Mutations in an antibody Fv designed against an Alicyclobacillus DUF2564 family protein

A loop phenylalanine, set among arginines and glutamines, is the most distinctive residue of this site on the DUF2564 family protein from Alicyclobacillus. The adjoining helices present a mixture of acidic, polar and hydrophobic side chains. All structures and binding outcomes here are computed, not measured.

Target sequence: MPDEPTSMQAQSNLGEAQDSVHKARRAVHQALSNTTETAVLQAENALLKAQNAVSAIADRRMQPAVEEIRNELASVQDQFNQVRFQRPTNG

Starting design: VH: QVQLVQSGAEVKKPGASVKVSCKASGYTFTSYTINWVRQATGQGLEWMGGMYPGSGSTGYAQKFQGRVTMTTNTAISTAYMELSSLRSEDTAVYYCVRDQLVIDSGSFYYLTEPWGQGTLVTVSS VL: QSVLTQPPSASGTPGQRVTISCSGSSSNIGSYTVSWYQQLPGTAPKLLIYSNNNRPSGVPDRFSGSKSGTSASLAIGGLQSEDEADYYCAAPDRSLYSPSVFGGGTRLTVL

Predicted complex (target, then binder):
Amino acid sequence: MPDEPTSMQAQSNLGEAQDSVHKARRAVHQALSNTTETAVLQAENALLKAQNAVSAIADRRMQPAVEEIRNELASVQDQFNQVRFQRPTNG
Amino acid sequence: QVQLVQSGAEVKKPGASVKVSCKASGYTFTSYTINWVRQATGQGLEWMGGMYPGSGSTGYAQKFQGRVTMTTNTAISTAYMELSSLRSEDTAVYYCVRDQLVIDSGSFYYLTEPWGQGTLVTVSS
Amino acid sequence: QSVLTQPPSASGTPGQRVTISCSGSSSNIGSYTVSWYQQLPGTAPKLLIYSNNNRPSGVPDRFSGSKSGTSASLAIGGLQSEDEADYYCAAPDRSLYSPSVFGGGTRLTVL
Repeated sequence: MPDEPTSMQAQSNLGEAQDSVHKARRAVHQALSNTTETAVLQAENALLKAQNAVSAIADRRMQPAVEEIRNELASVQDQFNQVRFQRPTNG
Repeated sequence: QVQLVQSGAEVKKPGASVKVSCKASGYTFTSYTINWVRQATGQGLEWMGGMYPGSGSTGYAQKFQGRVTMTTNTAISTAYMELSSLRSEDTAVYYCVRDQLVIDSGSFYYLTEPWGQGTLVTVSS
Repeated sequence: QSVLTQPPSASGTPGQRVTISCSGSSSNIGSYTVSWYQQLPGTAPKLLIYSNNNRPSGVPDRFSGSKSGTSASLAIGGLQSEDEADYYCAAPDRSLYSPSVFGGGTRLTVL
């Protein structure tokens, strides 16, 4: 059975999740700004990576920081809902 | 309990407009998209367009561009679809449906439930 | 004119297994997951299958879905008279700028 992560390990997982969510926000922003099929695919891939990184966080002792990251990811997903209704340019 | 309740049946003449309402309850209205799908008698389902109430973004099927407008009133959790310049071939049942983007291992998908009960619009001379 | 192609009809006798096909392209079924809807006479469509092969709560396990390449299939095992309905497949489509394209529907008759 996996052990609960240590304080150092929990902070590392949080940092990786933060980085992934920030990358996803940038990719979604690019798809909003210039909606091409490539930009949409890149935003989809970045969101999948961010979801995996956030799902890997296990440490209960960092609940406020984890909740902040989950809320940020939810915000990025909401922005991607806006991309869903933009017509991609044929590129 | 998540519910979408639509306005009642309408009879219209060619050239008129119709506005169908869709009242949502049991969930956060601004967090899910609303789509409109119609079905002519004895025919299949046809996506007309959709809207994200959280941002007001809309997207319309090319067939309906210029004739359809989708709006919301978020204060009362209600979506609207207005179709103008009605023709007899617009006779159909019009459905609203909620969807949620789900991001899961390796794929995106839309969880499309619930559907409204449908609104019959009859266009006749 | 449906973007996804389904047979217009299917039939079976009670207890049999019936499959309903759905053919698409790389821009829809090939890139995205498939959902299926059951429409009983006089009612709104009801979600039957999502994400290729998942059942919402309340859908019997004799309904199953699968996807291979640009095609999908709905299987109904142990066919019952209440399964007589219209069945639609659906998926997003990137090239048509549509979050939902539908098959033309399959009318299932239970003989």

Binder residues are marked VH or VL, and unmarked residues belong to the target. Numbering is sequential along each chain and follows no antibody scheme. Initially, VH Thr33 and VH Tyr52 lie against the loop's Phe85, VH Asp99 forms a salt bridge with Arg84, and hydrophobic CDR-H3 residues cover Leu47, Leu48 and Phe80. Each candidate is made from the working design, the best so far, and compared with it. Its mutations are carried forward only if the prediction improves.

(1) Probably, VH Ile103Val, VH Ser105Pro and VL Tyr97Gly leave the Fv binding more tightly, according to the prediction. The shorter VH Val103 meets Gln51 in place of Leu47, Leu48 and Gln77, while VH Pro105 comes within reach of Gln51, Asn52 and Ser55. VL Gly97 gives up the tyrosine's packing against Arg87 and Pro88, and VH Trp47 gains contact with Phe85. Reduced bulk may let the target loop settle better, although no single mutation can be credited. This becomes the working design.

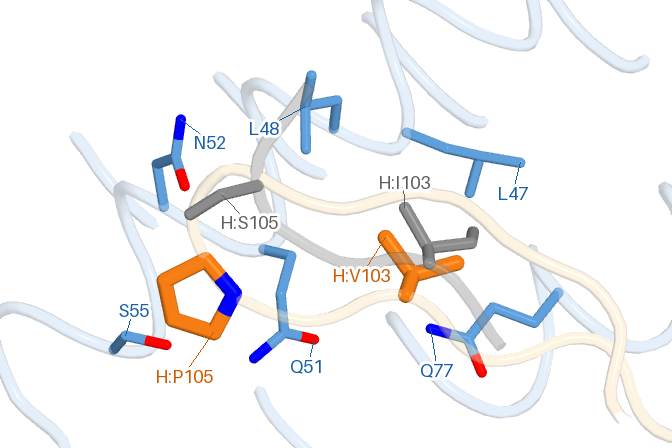
VH Ile103Val and VH Ser105Pro near Leu47, Leu48, Gln51 and Ser55, with old side chains gray, new ones orange and target residues blue. Only one of the repeated predictions is pictured each time, with dashes for its possible hydrogen bonds; a bond that most other predictions lack is treated as absent in the text.

(2) The pair VH Asn35Ser and VH Gly106Val is predicted to disfavor binding. VH position 35 only grazes Phe85 with either side chain. The clearer change is in CDR-H3, where the backbone hydrogen bond from VH Gly106 to Asn52 disappears. Glycine may permit a loop conformation that branched valine resists.

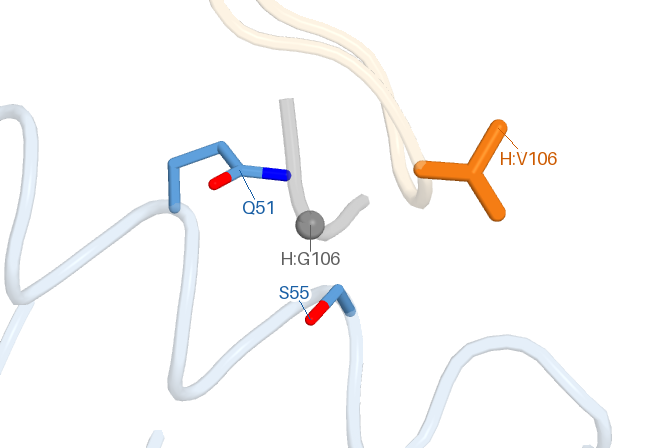
VH Gly106Val near Gln51 and Ser55, with the old binder laid onto the new pose.

(3) Judged against the working design, the variant with VH Thr33Pro and VH Asp104Glu has a firmer predicted hold. VH Pro33 rests against Asn81 and Phe85 as threonine does, and VH Glu104 stays peripheral. VH Gly59 gains a main-chain hydrogen bond with Phe85, while packing is lost between VH Trp47 and Phe85 and between VL Arg94 and Glu37. These contacts do not clearly explain the gain, though proline may stiffen CDR-H1. Both mutations are kept.

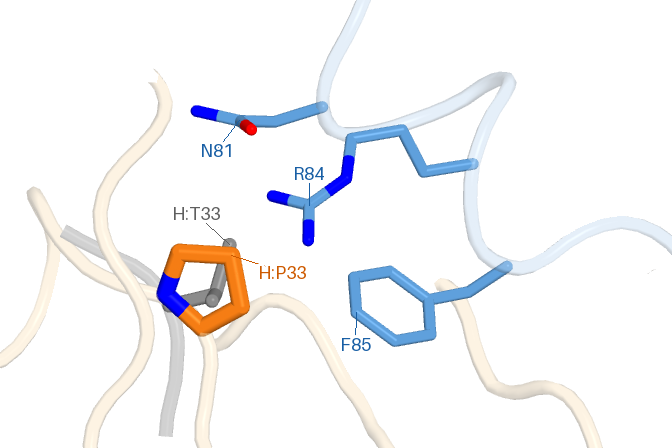
VH Thr33Pro beside Asn81, Arg84 and Phe85.

(4) When VH Phe108Leu and VL Pro99Gly are introduced, the modelled complex is much tighter. VH Leu108 keeps contact with Glu44 but releases Leu47 and Phe80, and VL Gly99 only brushes Phe85. Although the VH Gly59 bond is lost, VH Trp47 returns to Phe85, VH Ser57 hydrogen-bonds to the Gln82 backbone, and the VH Thr58 backbone bonds to Gln86. The smaller residues may act indirectly, allowing CDR-H2 to seat better. Both join the working design.

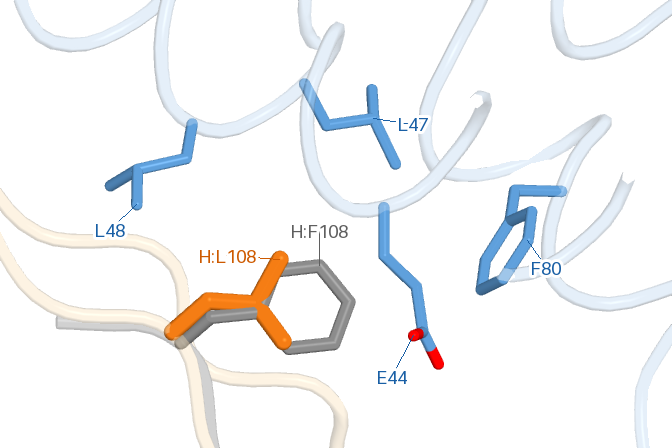
VH Phe108Leu beside Glu44, Leu47, Leu48 and Phe80.

(5) With VH Ser31Gly and VH Pro33Thr, predicted affinity decreases. VH position 31 remains marginal, and the restored threonine adds a hydrogen bond to Arg84. However, the backbone bonds from VH Thr58 to Gln86 and from VL Gly97 to Phe85 are lost. Together with candidate 3, this suggests a preference for proline at VH position 33, though neither comparison isolates it.

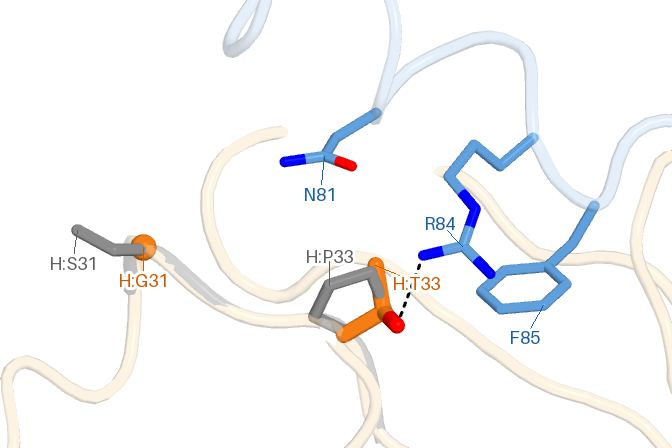
VH Pro33Thr and VH Ser31Gly near Asn81, Arg84 and Phe85.

(6) VH Asp99Glu and VL Leu96Val are expected to leave the Fv binding far less tightly. The salt bridge to Arg84 survives, but VL Val96 loses the leucine's light contact with the target loop, and the CDR-H2 bonds to Gln82 and Gln86 break. Glutamate's extra methylene may preserve the charge pair at the cost of displacing its surroundings.

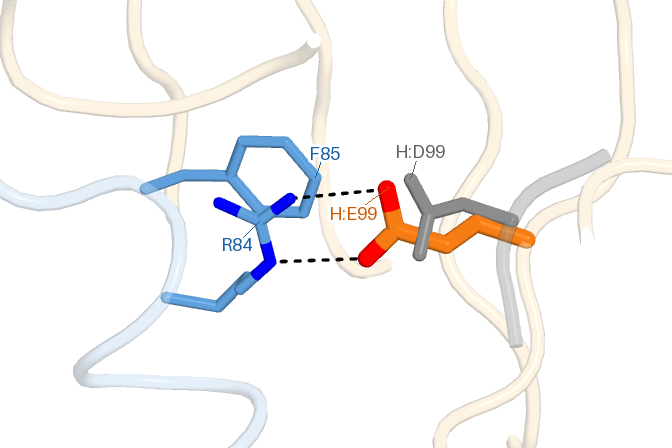
VH Asp99Glu beside Arg84 and Phe85.

(7) Combining VH Val103Ile with VL Gly97Tyr strongly disfavors predicted binding. Both restored side chains reach more of the target: isoleucine adds Leu47 and Gln77, and tyrosine meets Thr35, Val40 and Arg87. Yet Phe85 loses its main-chain bond with VL position 97 and its packing with VH Asn35 and VH Trp47. The added bulk appears to unseat Phe85, consistent with candidate 1.

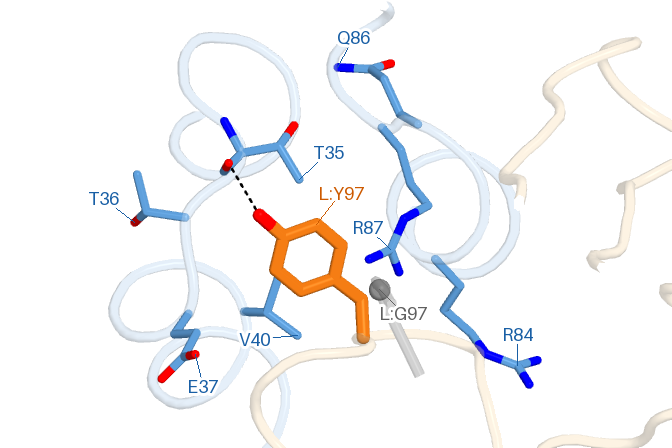
VL Gly97Tyr near Thr35, Val40, Arg84 and Arg87.

(8) Against the working design, the variant with VH Leu108Phe and VL Ser95Tyr has a much looser computed hold. The phenylalanine regains Leu47 and Phe80, and the tyrosine hydrogen-bonds to Glu37. Meanwhile VH Asn35 and VH Trp47 leave Phe85, and VH Ser57 loses its bond to Gln82. Extra contact with the helices seems to be poor compensation for these losses.

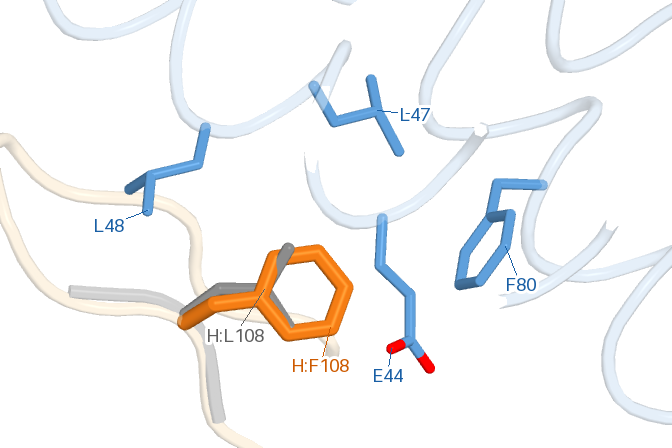
VH Leu108Phe beside Glu44, Leu47, Leu48 and Phe80.

(9) When VH Asn35Ile, VH Gly50Ser and VH Val103Trp are introduced, the predicted complex is far weaker. The new tryptophan spreads across Glu44, Leu47, Leu48, Gln77 and Phe80. VH Ser50 now presses against Phe85, while VH Ile35 and VH Trp47 lose it. Either crowding around Phe85 or a wedge against the helices could be responsible.

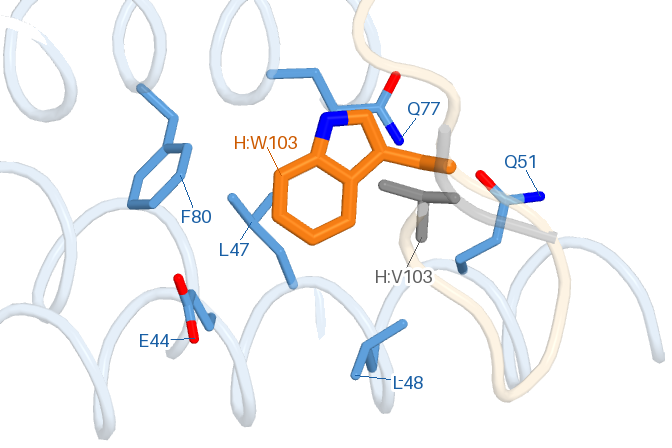
VH Val103Trp among Glu44, Leu47, Leu48, Gln51, Gln77 and Phe80.

(10) The computed affinity of the variant with VH Ser57Leu and VH Ser107Val decreases sharply. Leucine lies against Gln82 but has no hydroxyl to bond with its backbone. The neighboring VH Thr58 bond also goes, as does the packing of VH Asn35 and VH Trp47 with Phe85. Because VH position 107 merely skims Leu48 in both designs, losing VH Ser57 is the likelier cause.

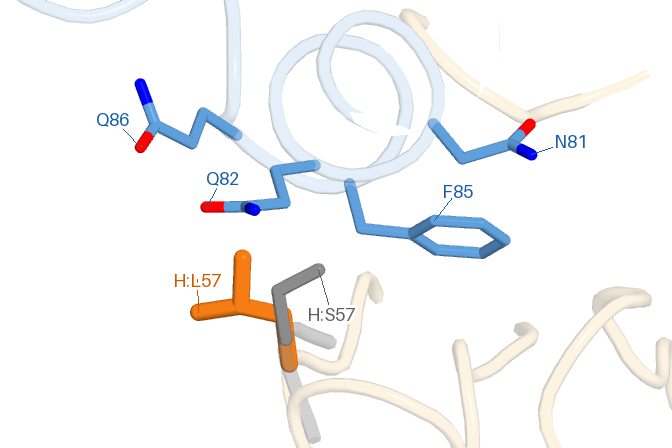
VH Ser57Leu near Asn81, Gln82, Phe85 and Gln86.

(11) VH Pro33Leu and VH Tyr110His probably leave the modelled Fv binding less tightly. The leucine retains Asn81 and Phe85 and adds Arg84. VH Tyr110 spans Glu44 and Arg84, hydrogen-bonding to the glutamate, whereas the shorter histidine engages only the arginine. Loss of that span, of proline's rigidity, or of both may explain the decline.

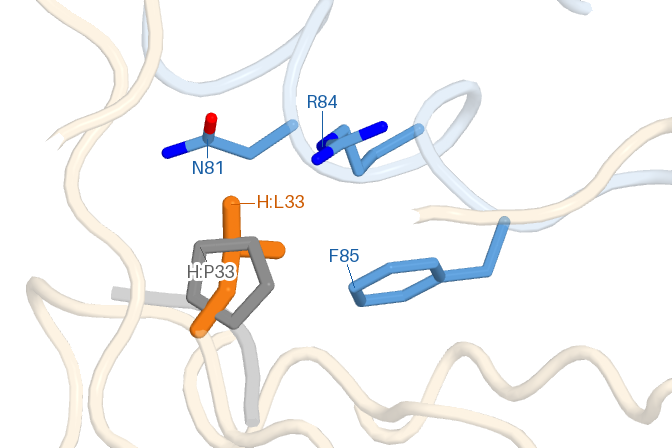
VH Pro33Leu beside Asn81, Arg84 and Phe85.

(12) The pair VL Tyr32Trp and VL Gly99Thr is predicted to disfavor binding strongly. Tryptophan still lies against Glu44 but lacks the tyrosine's hydrogen bond, and threonine places a side chain against Phe85. VL Arg94 gains a salt bridge with Glu44, while the CDR-H2 bonds to Gln82 and Gln86 disappear. The missing phenolic hydroxyl and crowding near Phe85 are both plausible causes.

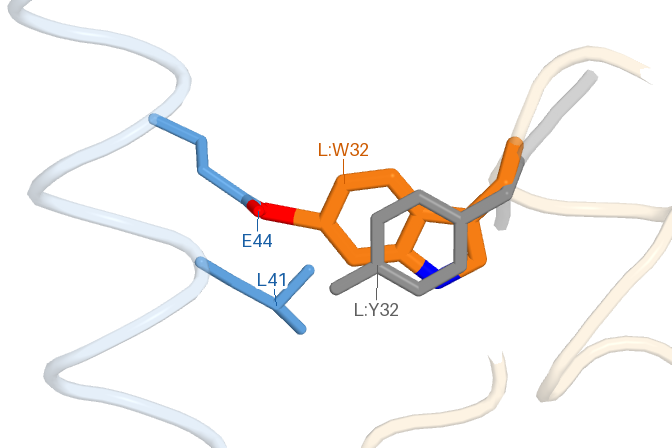
VL Tyr32Trp beside Leu41 and Glu44.

(13) Relative to the working design, VH Gly106Ser with VH Tyr110Leu gives a far looser predicted hold. Serine loses the glycine's backbone bond to Asn52, and leucine keeps Arg84 but no longer engages Glu44. VH Asn35 and VH Trp47 also release Phe85. The local losses echo candidates 2 and 11, suggesting that the bonds to Asn52 and Glu44 are useful.

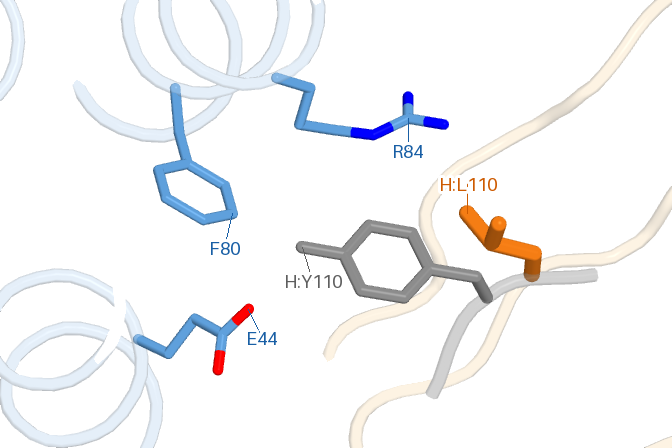
VH Tyr110Leu near Glu44, Phe80 and Arg84.

(14) When VH Ser55Asn, VH Leu101Ala and VH Gly106Tyr are introduced, the computed complex is much weaker. The asparagine hydrogen-bonds to the Gln82 backbone, but alanine falls short of Phe80 and tyrosine forfeits the bond to Asn52. The whole binder also shifts on the target, which makes individual effects hard to separate.

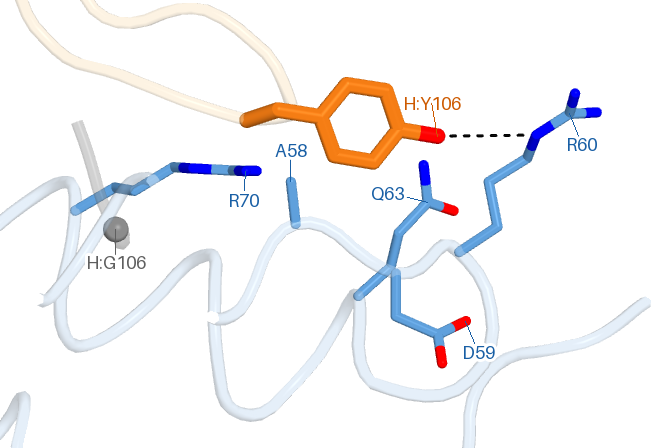
VH Gly106Tyr with Ala58, Asp59, Arg60, Gln63 and Arg70 drawn, and the old binder laid onto the new pose.

(15) With VL Tyr32Asp and VL Gly97Arg, predicted affinity falls steeply. Aspartate loses contact with Glu44, whose like charge may repel it. Arginine reaches Pro88, but the glycine's main-chain bond to Phe85 is gone, and VH Asn35 and VH Trp47 again lose that residue. As in candidate 7, a large side chain at VL position 97 appears to obstruct the target loop.

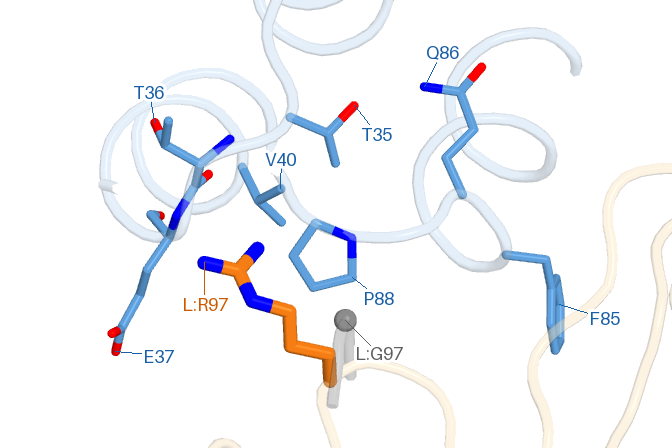
VL Gly97Arg near Glu37, Val40, Phe85 and Pro88.

(16) VH Gly59Asp and VH Leu101Ile are expected to leave the Fv binding much less tightly. Isoleucine preserves contact with Phe80, and aspartate gains a salt bridge with Arg87. The aspartate also presses against Phe85, which trades VH Asn35 and VH Trp47 for VH Tyr52 and VH Ser57. This rearrangement may cost more than the exposed charge pair returns.

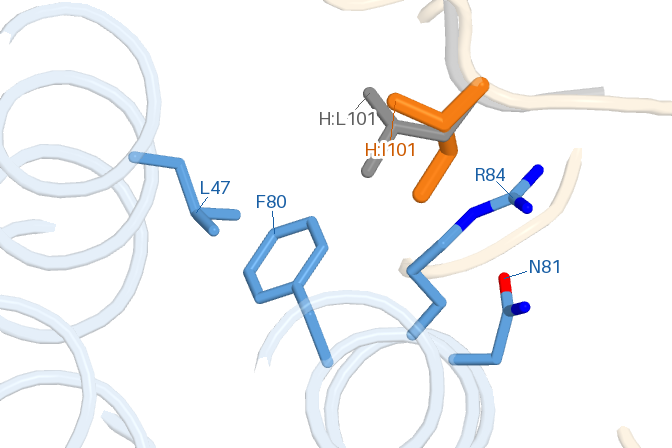
VH Leu101Ile near Leu47, Phe80, Asn81 and Arg84.

(17) Together, VH Ser31Asn, VH Leu108Thr and VL Ser95Asn strongly disfavor predicted binding. In the working design, the leucine rests against Glu44 and both serines sit at the edge of the interface. The variant cannot be placed reliably on the target, so its contacts offer no explanation.

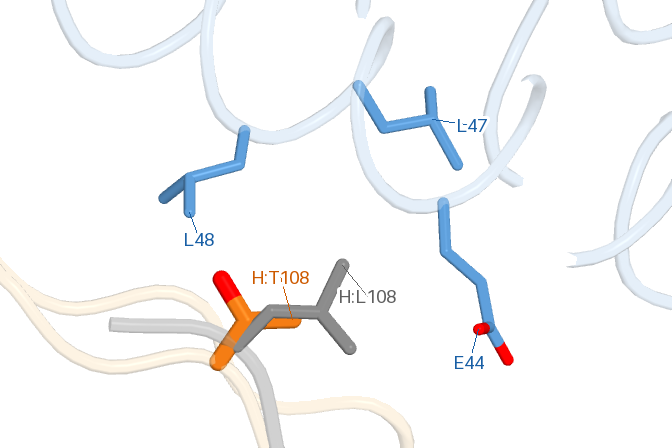
VH Leu108Thr near Glu44, Leu47 and Leu48, with the variant laid onto the earlier design's pose.

Candidate 4 is the best design overall, with a confidently modelled interface and far better predicted binding than the starting design. It carries VH Thr33Pro, VH Ile103Val, VH Asp104Glu, VH Ser105Pro, VH Phe108Leu, VL Tyr97Gly and VL Pro99Gly.

Final design: VH: QVQLVQSGAEVKKPGASVKVSCKASGYTFTSYPINWVRQATGQGLEWMGGMYPGSGSTGYAQKFQGRVTMTTNTAISTAYMELSSLRSEDTAVYYCVRDQLVVEPGSLYYLTEPWGQGTLVTVSS VL: QSVLTQPPSASGTPGQRVTISCSGSSSNIGSYTVSWYQQLPGTAPKLLIYSNNNRPSGVPDRFSGSKSGTSASLAIGGLQSEDEADYYCAAPDRSLGSGSVFGGGTRLTVL

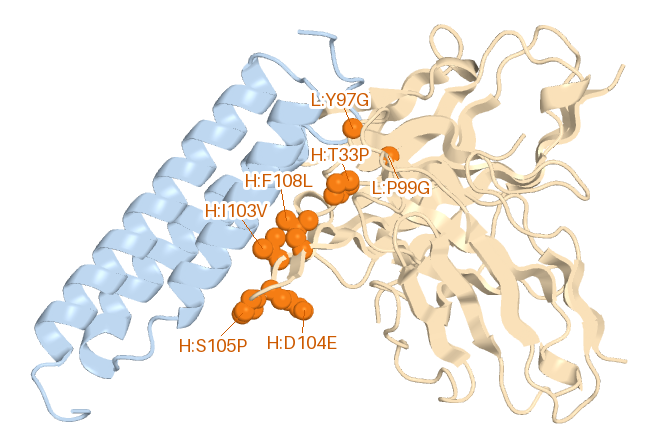
The whole final complex, with the target pale blue, the binder pale orange and side chains that differ from the start shown as orange spheres.

The predictions favor a binder that makes room for Phe85 and hydrogen-bonds to the backbone around it, although the grouped mutations make each positional preference an inference. VH Pro33, VH Asn35 and VH Trp47 surround Phe85, with glycines leaving space at VH positions 50 and 59 and VL positions 97 and 99. A small hydroxyl side chain at VH position 57 bonds to the Gln82 backbone, while the main chains of VH Thr58 and VL Gly97 secure the loop.

At the charged residues, the predictions favor the short carboxylate of VH Asp99 for Arg84, and tyrosines at VH position 110 and VL position 32 for Glu44. Along the helices, they favor modest aliphatic side chains (VH Leu101, VH Val103 and VH Leu108) and a glycine at VH position 106 whose backbone reaches Asn52. They disfavor aromatic bulk at VH positions 103 and 108, replacement of the interface glycines, and new contacts gained at the expense of the fit around Phe85.